The target was a reverse transcriptase zinc-binding domain-containing protein from Mytilus coruscus: MEDKSTLKQCNIQILKIHEVHPVWRILPPITYEVKKANIKARFLTGTYLLQEHIQRFNGNSDEQKCLLCQIEQEDLIQFLLRCPALNEQRQKVFPALKQAILCNIGQNKWQEHFTGNKELLMQVIIDSSKVRENILILNDETSTEIERISRKLCYDLHCGRTLLHKRMAVARQFEAKDPGCKD

The starting design was a 67-residue minibinder: QILTFESLSPEDKKLYKAGKRLVSFSSGDPVKRYENYSKQIDDEDAKIINKLAVKGVKIYEAVQASQ

Predicted starting complex, target first:
């Protein structure tokens, strides 16, 4: 029997290029936090499969529309920031992320850098350590707070998307089994 | 004249389908919930999507009320 209570399985070998990635450096050794970090790691590595990726793989670029809201293409920015079907999950977490950033940089720098800049906001959510120091000045406490909130945001959105996809699959199966009700 | 799905423009049929799905996912008032979020995010694309989602919900509800 081997004692593996350390963070070796979440170790820095995967992130060697950046020495110690903030997701793993400040991650508490708690199963639920590790679970959330693993989901966020899929965004970091580009392996989280959205309709943009699934439909390109199948050669069907015209069918990249988000299955939940059916209004626009499902890409990472739409998933993290815009999909109306996930607003319930997003509303519970995003204000805390915004507040943590505002406490760090103040309203003026928020308006200068983040207003109208969805790519920068996405970068903070995916990996705050790659944001330039003149925009977001991180010490260990601030990094820990922002990364904890971003892990929760990513995870809650993932769980919401998974639940709603299951709900749709059940509904489509039920409708297909009742072909005679056409009044 | 009764408002039906078949009487909708092609664009409004697409929004009706989005609205129907969004209503089916919500445990409360999805229009108010999305409007609240759009105030917190400074992204014009998100505001446009919010307006389309609200329009879809309202089209769906108007058709349902006509039946």
């Amino acid at each position: 029997m081997e004692d593996k209570s350390t963070l070796k399985q979440c170790n820095i070998q995967i992130l060697k290029i950046h020495e110690v990635h903030p997701v793993w450096r400040i991650l508490p050794p708690i199963t639920y936090e590790v679970k959330k970090a693993n989901i966020k790691a899929r965004f970091l590595t580009g392996t989280y499969l959205l309709q943009e990726h699934i439909q390109r793989f199948n050669g069907n670029s015209d069918e990249q529309k988000c299955l939940l809201c059916q209004i626009e293409q499902e890409d990472l920015i739409q998933f993290l920031l815009r999909c109306p079907a996930l607003n319930e999950q997003r509303q519970k977490v995003f204000p805390a992320l915004k507040q943590a950033i505002l406490c760090n940089i103040g309203q003026n720098k928020w308006q200068e850098h983040f207003t109208g800049n969805k790519e920068l906001l996405m970068q903070v959510i995916i990996d705050s350590s790659k944001v330039r120091e003149n925009i977001l000045i991180l010490n260990d406490e601030t990094s820990t707070e922002i990364e904890r909130i971003s892990r929760k945001l990513c995870y809650d959105l993932h769980c919401g998307r998974t639940l709603l996809h299951k709900r749709m699959a059940v509904a489509r199966q039920f409708e297909a089994k009742d072909p005679g009700c056409k009044d | 004249q009764i408002l039906t799905f078949e009487s909708l423009s092609p664009e409004d049929k697409k929004l009706y389908k989005a609205g129907k799905r969004l209503v089916s996912f919500s445990s409360g008032d999805p229009v108010k919930r999305y409007e609240n979020y759009s105030k917190q995010i400074d992204d014009e694309d998100a505001k446009i999507i919010n307006k389309l989602a609200v329009k879809g919900v309202k089209i769906y509800e108007a058709v349902q009320a006509s039946q």

The binder laid three helices across the site. Helix 1 met the target's L67–I71 loop and the helix bearing L164, R167 and M168. Helix 2 followed the target from N87 to K98, the next loop reached W110, and helix 3 covered I71, R82 and P84. All structures and binding outcomes here were model predictions, not experimental findings.

## Mutant 1: A18H

The binder's A18, in helix 1, rested against the target's I71. A18H gave a large loss in predicted affinity relative to the start. No reliable pose emerged, perhaps because an imidazole ring needed more room than the methyl had occupied.

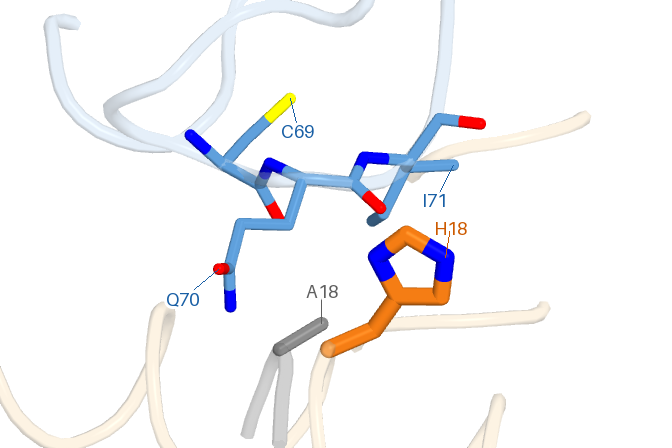
A18H overlaid on the earlier pose near C69, Q70 and I71, with the old side chain gray, the new one orange and target residues blue. Dashes in these pictures mark polar contacts in a single prediction; some don't hold up in repeat predictions, and the text doesn't count them.

## Mutant 2: I49V

In helix 3, I49 packed against the target's I71, E72 and P84. With I49V, computed affinity stayed about level. Valine reached the same partners, suggesting that the extra carbon mattered little, though the binder's A18 slipped off I71. The starting design was retained.

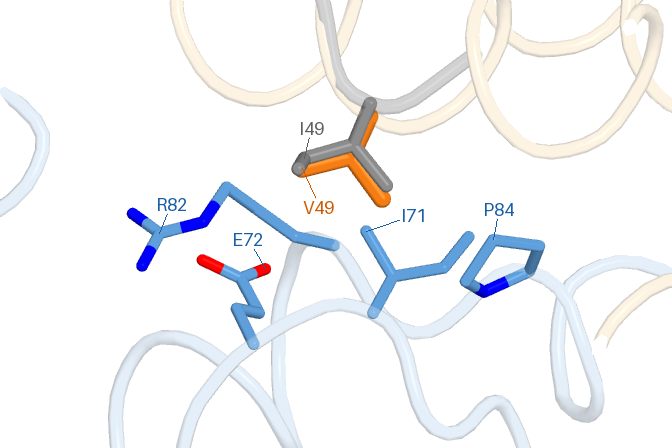
I49V with the target's I71, E72, R82 and P84.

## Mutant 3: D43E

The loop residue D43 only grazed the target's R82 and K118. Following D43E, the binder was predicted to bind far less tightly. It had no dependable pose, and such marginal contacts did not explain the drop.

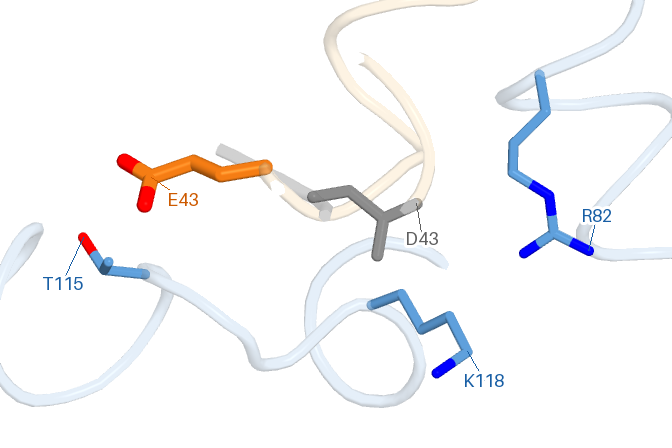
D43E overlaid on the earlier pose near the target's R82, T115 and K118.

## Mutant 4: R21F and D42N

R21, in helix 1, hydrogen-bonded to the target's Q70 and L67 backbone and lay against L68 and M168. The loop's D42 bonded to W110 and the G116 backbone and touched T115. The pair produced a steep loss in predicted affinity and no convincing pose. Losing arginine's hydrogen bonds or aspartate's charge could have been responsible.

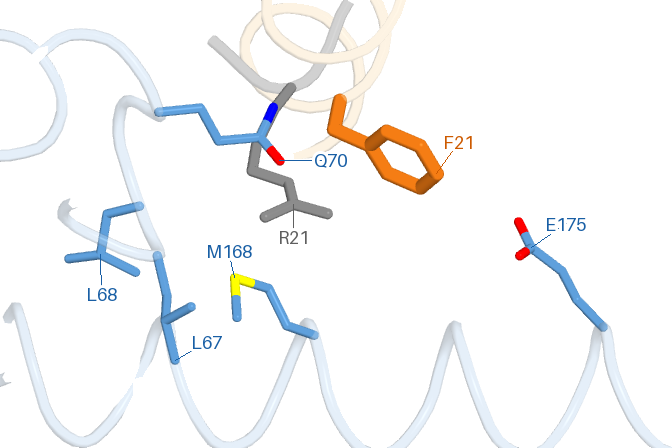
R21F overlaid on the earlier pose near the target's L67, L68, Q70, M168 and E175.

## Mutant 5: F25L and R33Q

F25, in helix 1, sat among the target's L68, A85, L164, R167 and M168. R33, in helix 2, touched E88 and made a backbone hydrogen bond to Q91. With both edits, modelled affinity rose sharply, making this the best design so far.

L25 kept L68 and R167 and bonded to R167 through its backbone. Q33 stayed on E88, which gained a hydrogen bond from the binder's S27. The binder may have seated itself better, but this mutant alone could not apportion the credit.

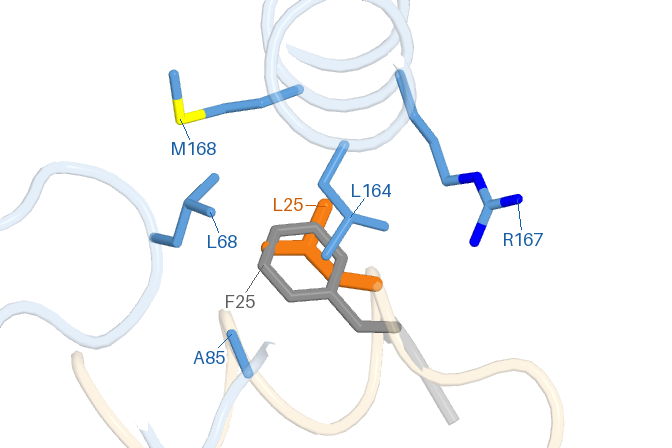
F25L with the target's L68, A85, L164, R167 and M168.

## Mutant 6: Q40L and I49Y

Q40, in helix 2, lay on the target's F94 and P95 with a backbone bond to K98, while I49 covered I71, E72 and P84. After these edits, predicted binding was much weaker than for the best design so far. L40 traded F94 for Q91, and Y49 traded P84 for R82. Tyrosine may have been too bulky, although Q40L could also have contributed.

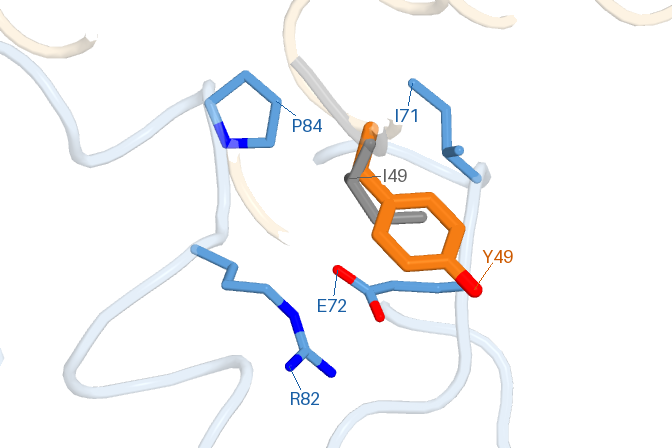
I49Y with the target's I71, E72, R82 and P84.

## Mutant 7: A46D and N50I

In helix 3, A46 touched the target's R82, while N50 packed on P84 and hydrogen-bonded to N87 and the R82 backbone. This variant showed a loss in predicted affinity. D46 gained a salt bridge to K118, but I50 merely brushed N87. The lost amide bonds may have outweighed the new charge pair.

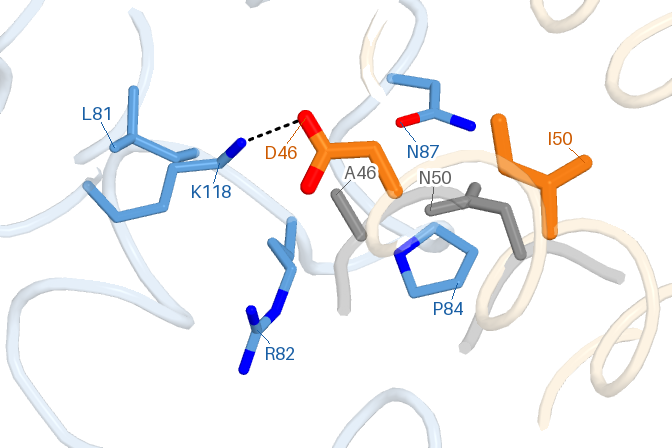
A46D and N50I with the target's L81, R82, P84, N87 and K118.

## Mutant 8: R21F and I49Y

R21 bonded to the target's L67 and Q70, and I49 lay across I71, E72 and P84. With both made aromatic, computed affinity fell heavily, and no pose could be trusted. Each edit had appeared in an earlier unfavorable pair, so neither could be singled out.

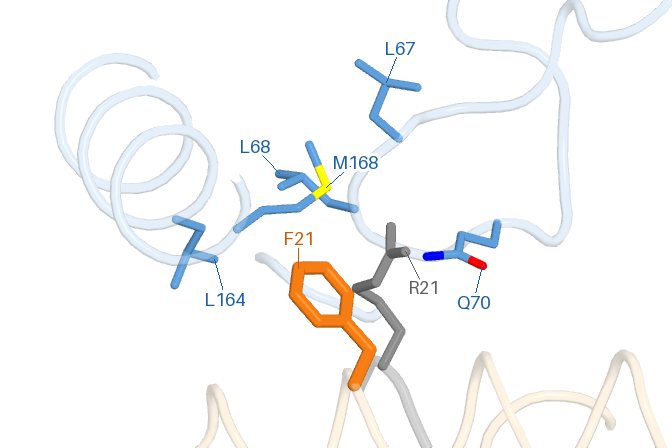
R21F with the target's L67, L68, Q70, L164 and M168.

## Mutant 9: D45S and I49L

D45, in helix 3, touched the target's R82 and formed a salt bridge with K118, a turn from I49 on its I71–P84 patch. Following the two edits, the binder was expected to bind far more weakly. Its placement was uncertain. Serine could not replace the charge, and leucine's different branching may also have fitted poorly.

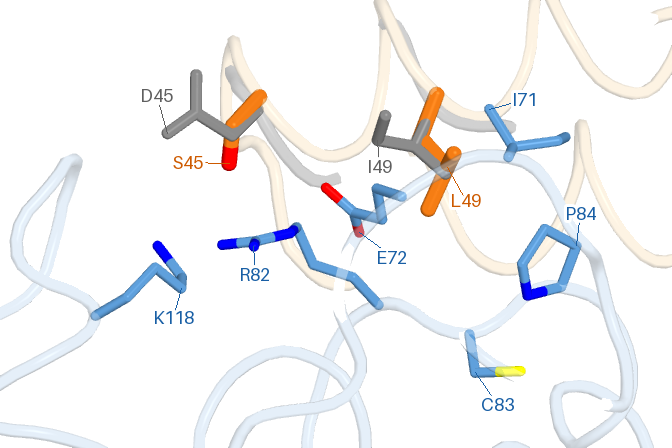
I49L and D45S with the target's I71, E72, R82, C83, P84 and K118.

## Mutant 10: L25A

L25 packed against the target's L68 and R167. L25A brought a large loss in predicted affinity. Alanine kept the backbone bond to R167 and touched L164, but left L68, and hydrogen bonds from the binder's R21 to Q70 and D42 to W110 disappeared. A methyl probably underfilled this hydrophobic patch.

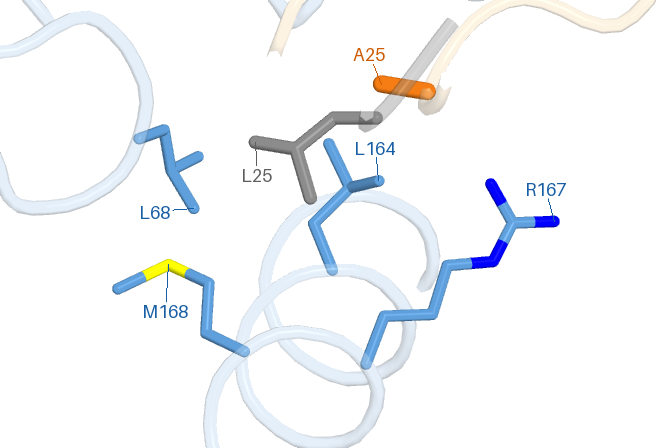
L25A with the target's L68, L164, R167 and M168.

## Mutant 11: D42E

D42 held the target's W110, T115 and G116. With D42E, modelled affinity decreased. Glutamate formed a salt bridge with K98 and hydrogen bonds to W110 and T115, but lost the backbone pairing with G116. The longer side chain may have displaced the binder's loop.

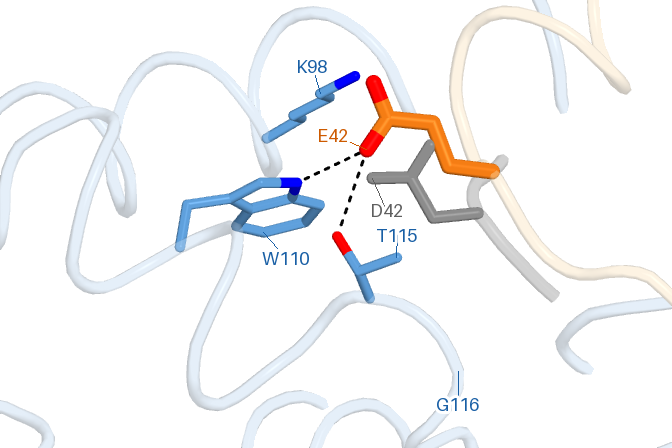
D42E with the target's K98, W110, T115 and G116.

## Mutant 12: Q33R

Q33 rested on the target's E88. Following Q33R, which restored the original residue, predicted binding was far less tight. Arginine added N87 and regained the backbone bond to Q91, but the binder's S27–E88 and D42–W110 hydrogen bonds vanished. Glutamine therefore mattered alongside L25, perhaps by leaving S27 room to reach E88.

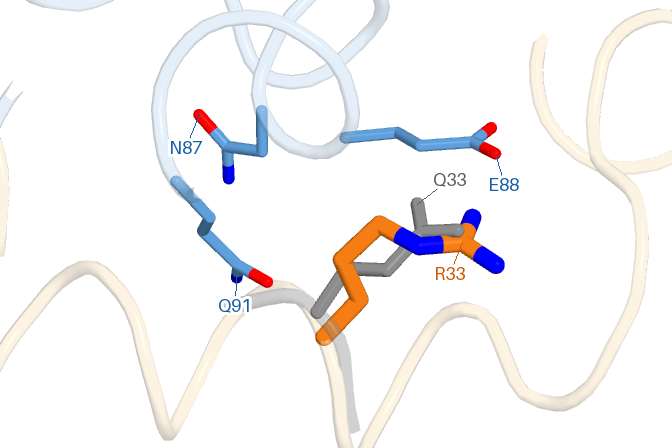
Q33R with the target's N87, E88 and Q91.

## Mutant 13: R21V and D42N

R21 hydrogen-bonded to the target's L67 and Q70, and D42 to W110 and G116. The variant suffered a large loss in predicted affinity, with no credible pose. Valine, like phenylalanine, lacked side-chain hydrogen-bond donors, but D42N again clouded the interpretation.

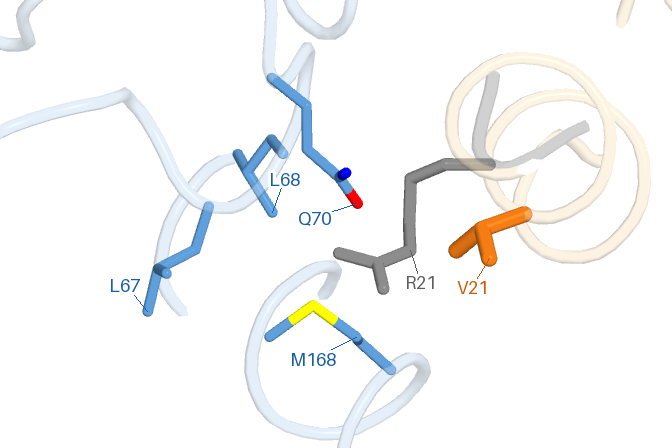
R21V overlaid on the earlier pose near the target's L67, L68, Q70 and M168.

## Mutant 14: Y37W

Y37, in helix 2, hydrogen-bonded to the target's L81 backbone and packed against L81, N87, R90 and F94. With Y37W, computed affinity increased, and this became the best design so far. Tryptophan gave up L81 but bonded to N87 and spread onto Q91 and P95. The broader indole probably covered this helical face better while still offering a donor.

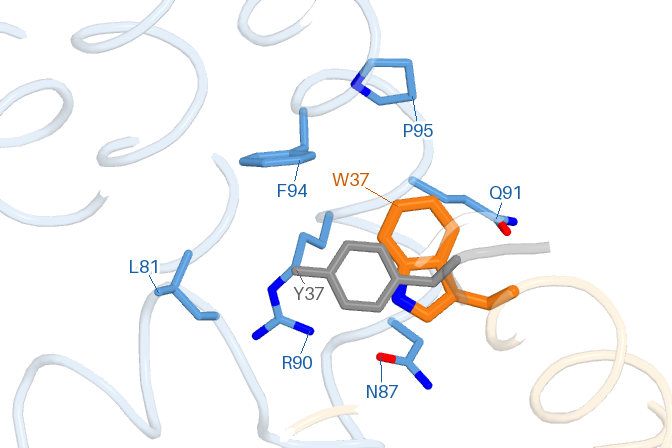
Y37W with the target's L81, N87, R90, Q91, F94 and P95.

## Mutant 15: S24Y

S24, in helix 1, had no consistent contact with the target. Following S24Y, the binder was predicted to bind much less tightly than the Y37W design. Tyrosine reached the target's A171, while the binder's W37 lost N87's hydrogen bond and P95 and shifted toward L81. The added bulk may have tilted the whole binder.

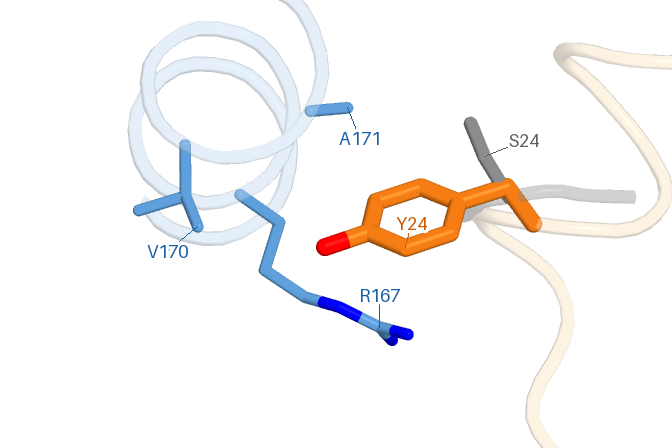
S24Y with the target's R167, V170 and A171.

## Mutant 16: D42E and I49V

D42 now touched the target's W110 and formed a salt bridge with K98, while I49 remained on I71, E72 and P84. Together the edits gave a loss in predicted affinity. E42 kept the bridge and bonded to W110, and V49 kept its partners, so the contacts offered no explanation. The earlier single edits pointed to D42E.

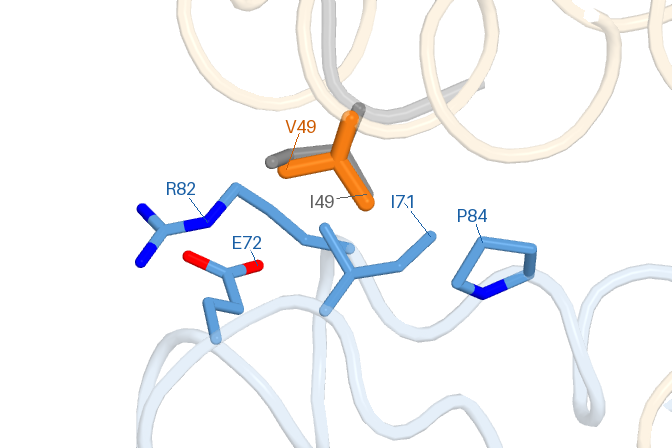
I49V with the target's I71, E72, R82 and P84.

## Mutant 17: R21D

R21 bonded to the target's L67 backbone and packed on Q70 and M168, close to the similarly charged R172. With R21D, modelled affinity dropped sharply. Aspartate kept only M168, and the binder's A18, L22 and L25 also lost contacts with the L67–I71 loop. Arginine's reach and hydrogen bonding apparently outweighed any repulsion.

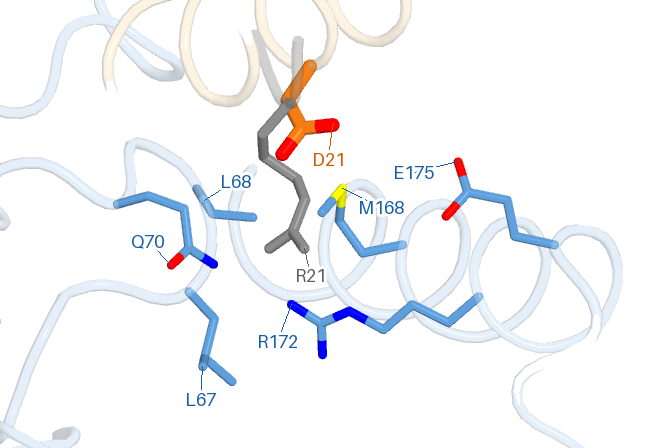
R21D with the target's L67, L68, Q70, M168, R172 and E175.

## Mutant 18: A18R

A18 nestled against the target's Q70 and I71. Following A18R, expected binding was far weaker. Arginine kept I71 and bonded to the Q70 backbone, but approached the positive K65, and the binder's R21 left M168. As with histidine, size was the likely problem, here perhaps compounded by charge.

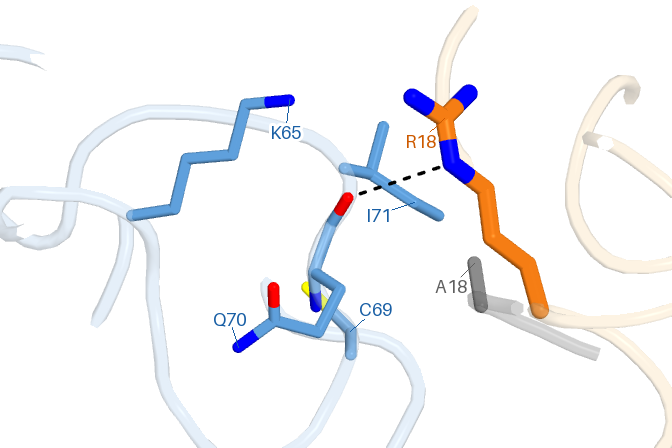
A18R with the target's K65, C69, Q70 and I71.

## What the target wanted

The best design overall was mutant 14, which carried F25L, R33Q and Y37W and was predicted to bind far better than the start: QILTFESLSPEDKKLYKAGKRLVSLSSGDPVKQYENWSKQIDDEDAKIINKLAVKGVKIYEAVQASQ

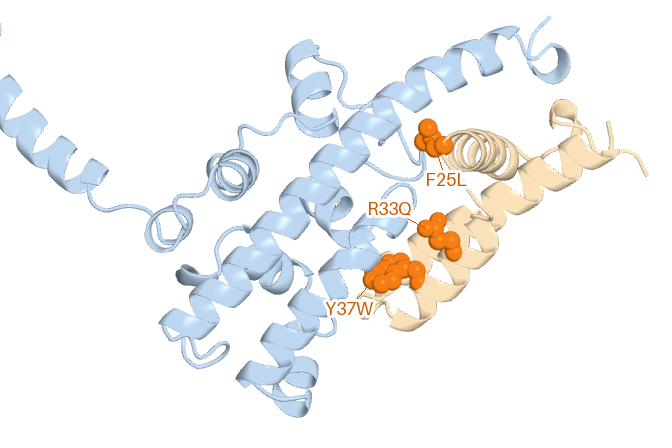
The final complex, with the target pale blue, the binder pale orange and side chains that differ from the start as orange spheres.

In binder helix 1, the predictions favored a small residue at 18 against the target's I71, arginine at 21 reaching the L67 backbone, and a substantial hydrophobe such as leucine at 25, among L68, L164 and M168. In helix 2, they favored glutamine over arginine at 33 beside E88, and tryptophan at 37 along N87–P95.

The loop did best with aspartates at 42, near the target's K98 and W110, and at 43. In helix 3, isoleucine or valine suited 49. D45 opposite K118 and N50 opposite N87 looked worth keeping, though neither was changed alone.

The predictions argued against bulk at 18 and 24, alanine at 25, loss of arginine at 21 and longer acids in the loop. A new salt bridge or hydrogen bond often failed to help when established contacts were lost along with it.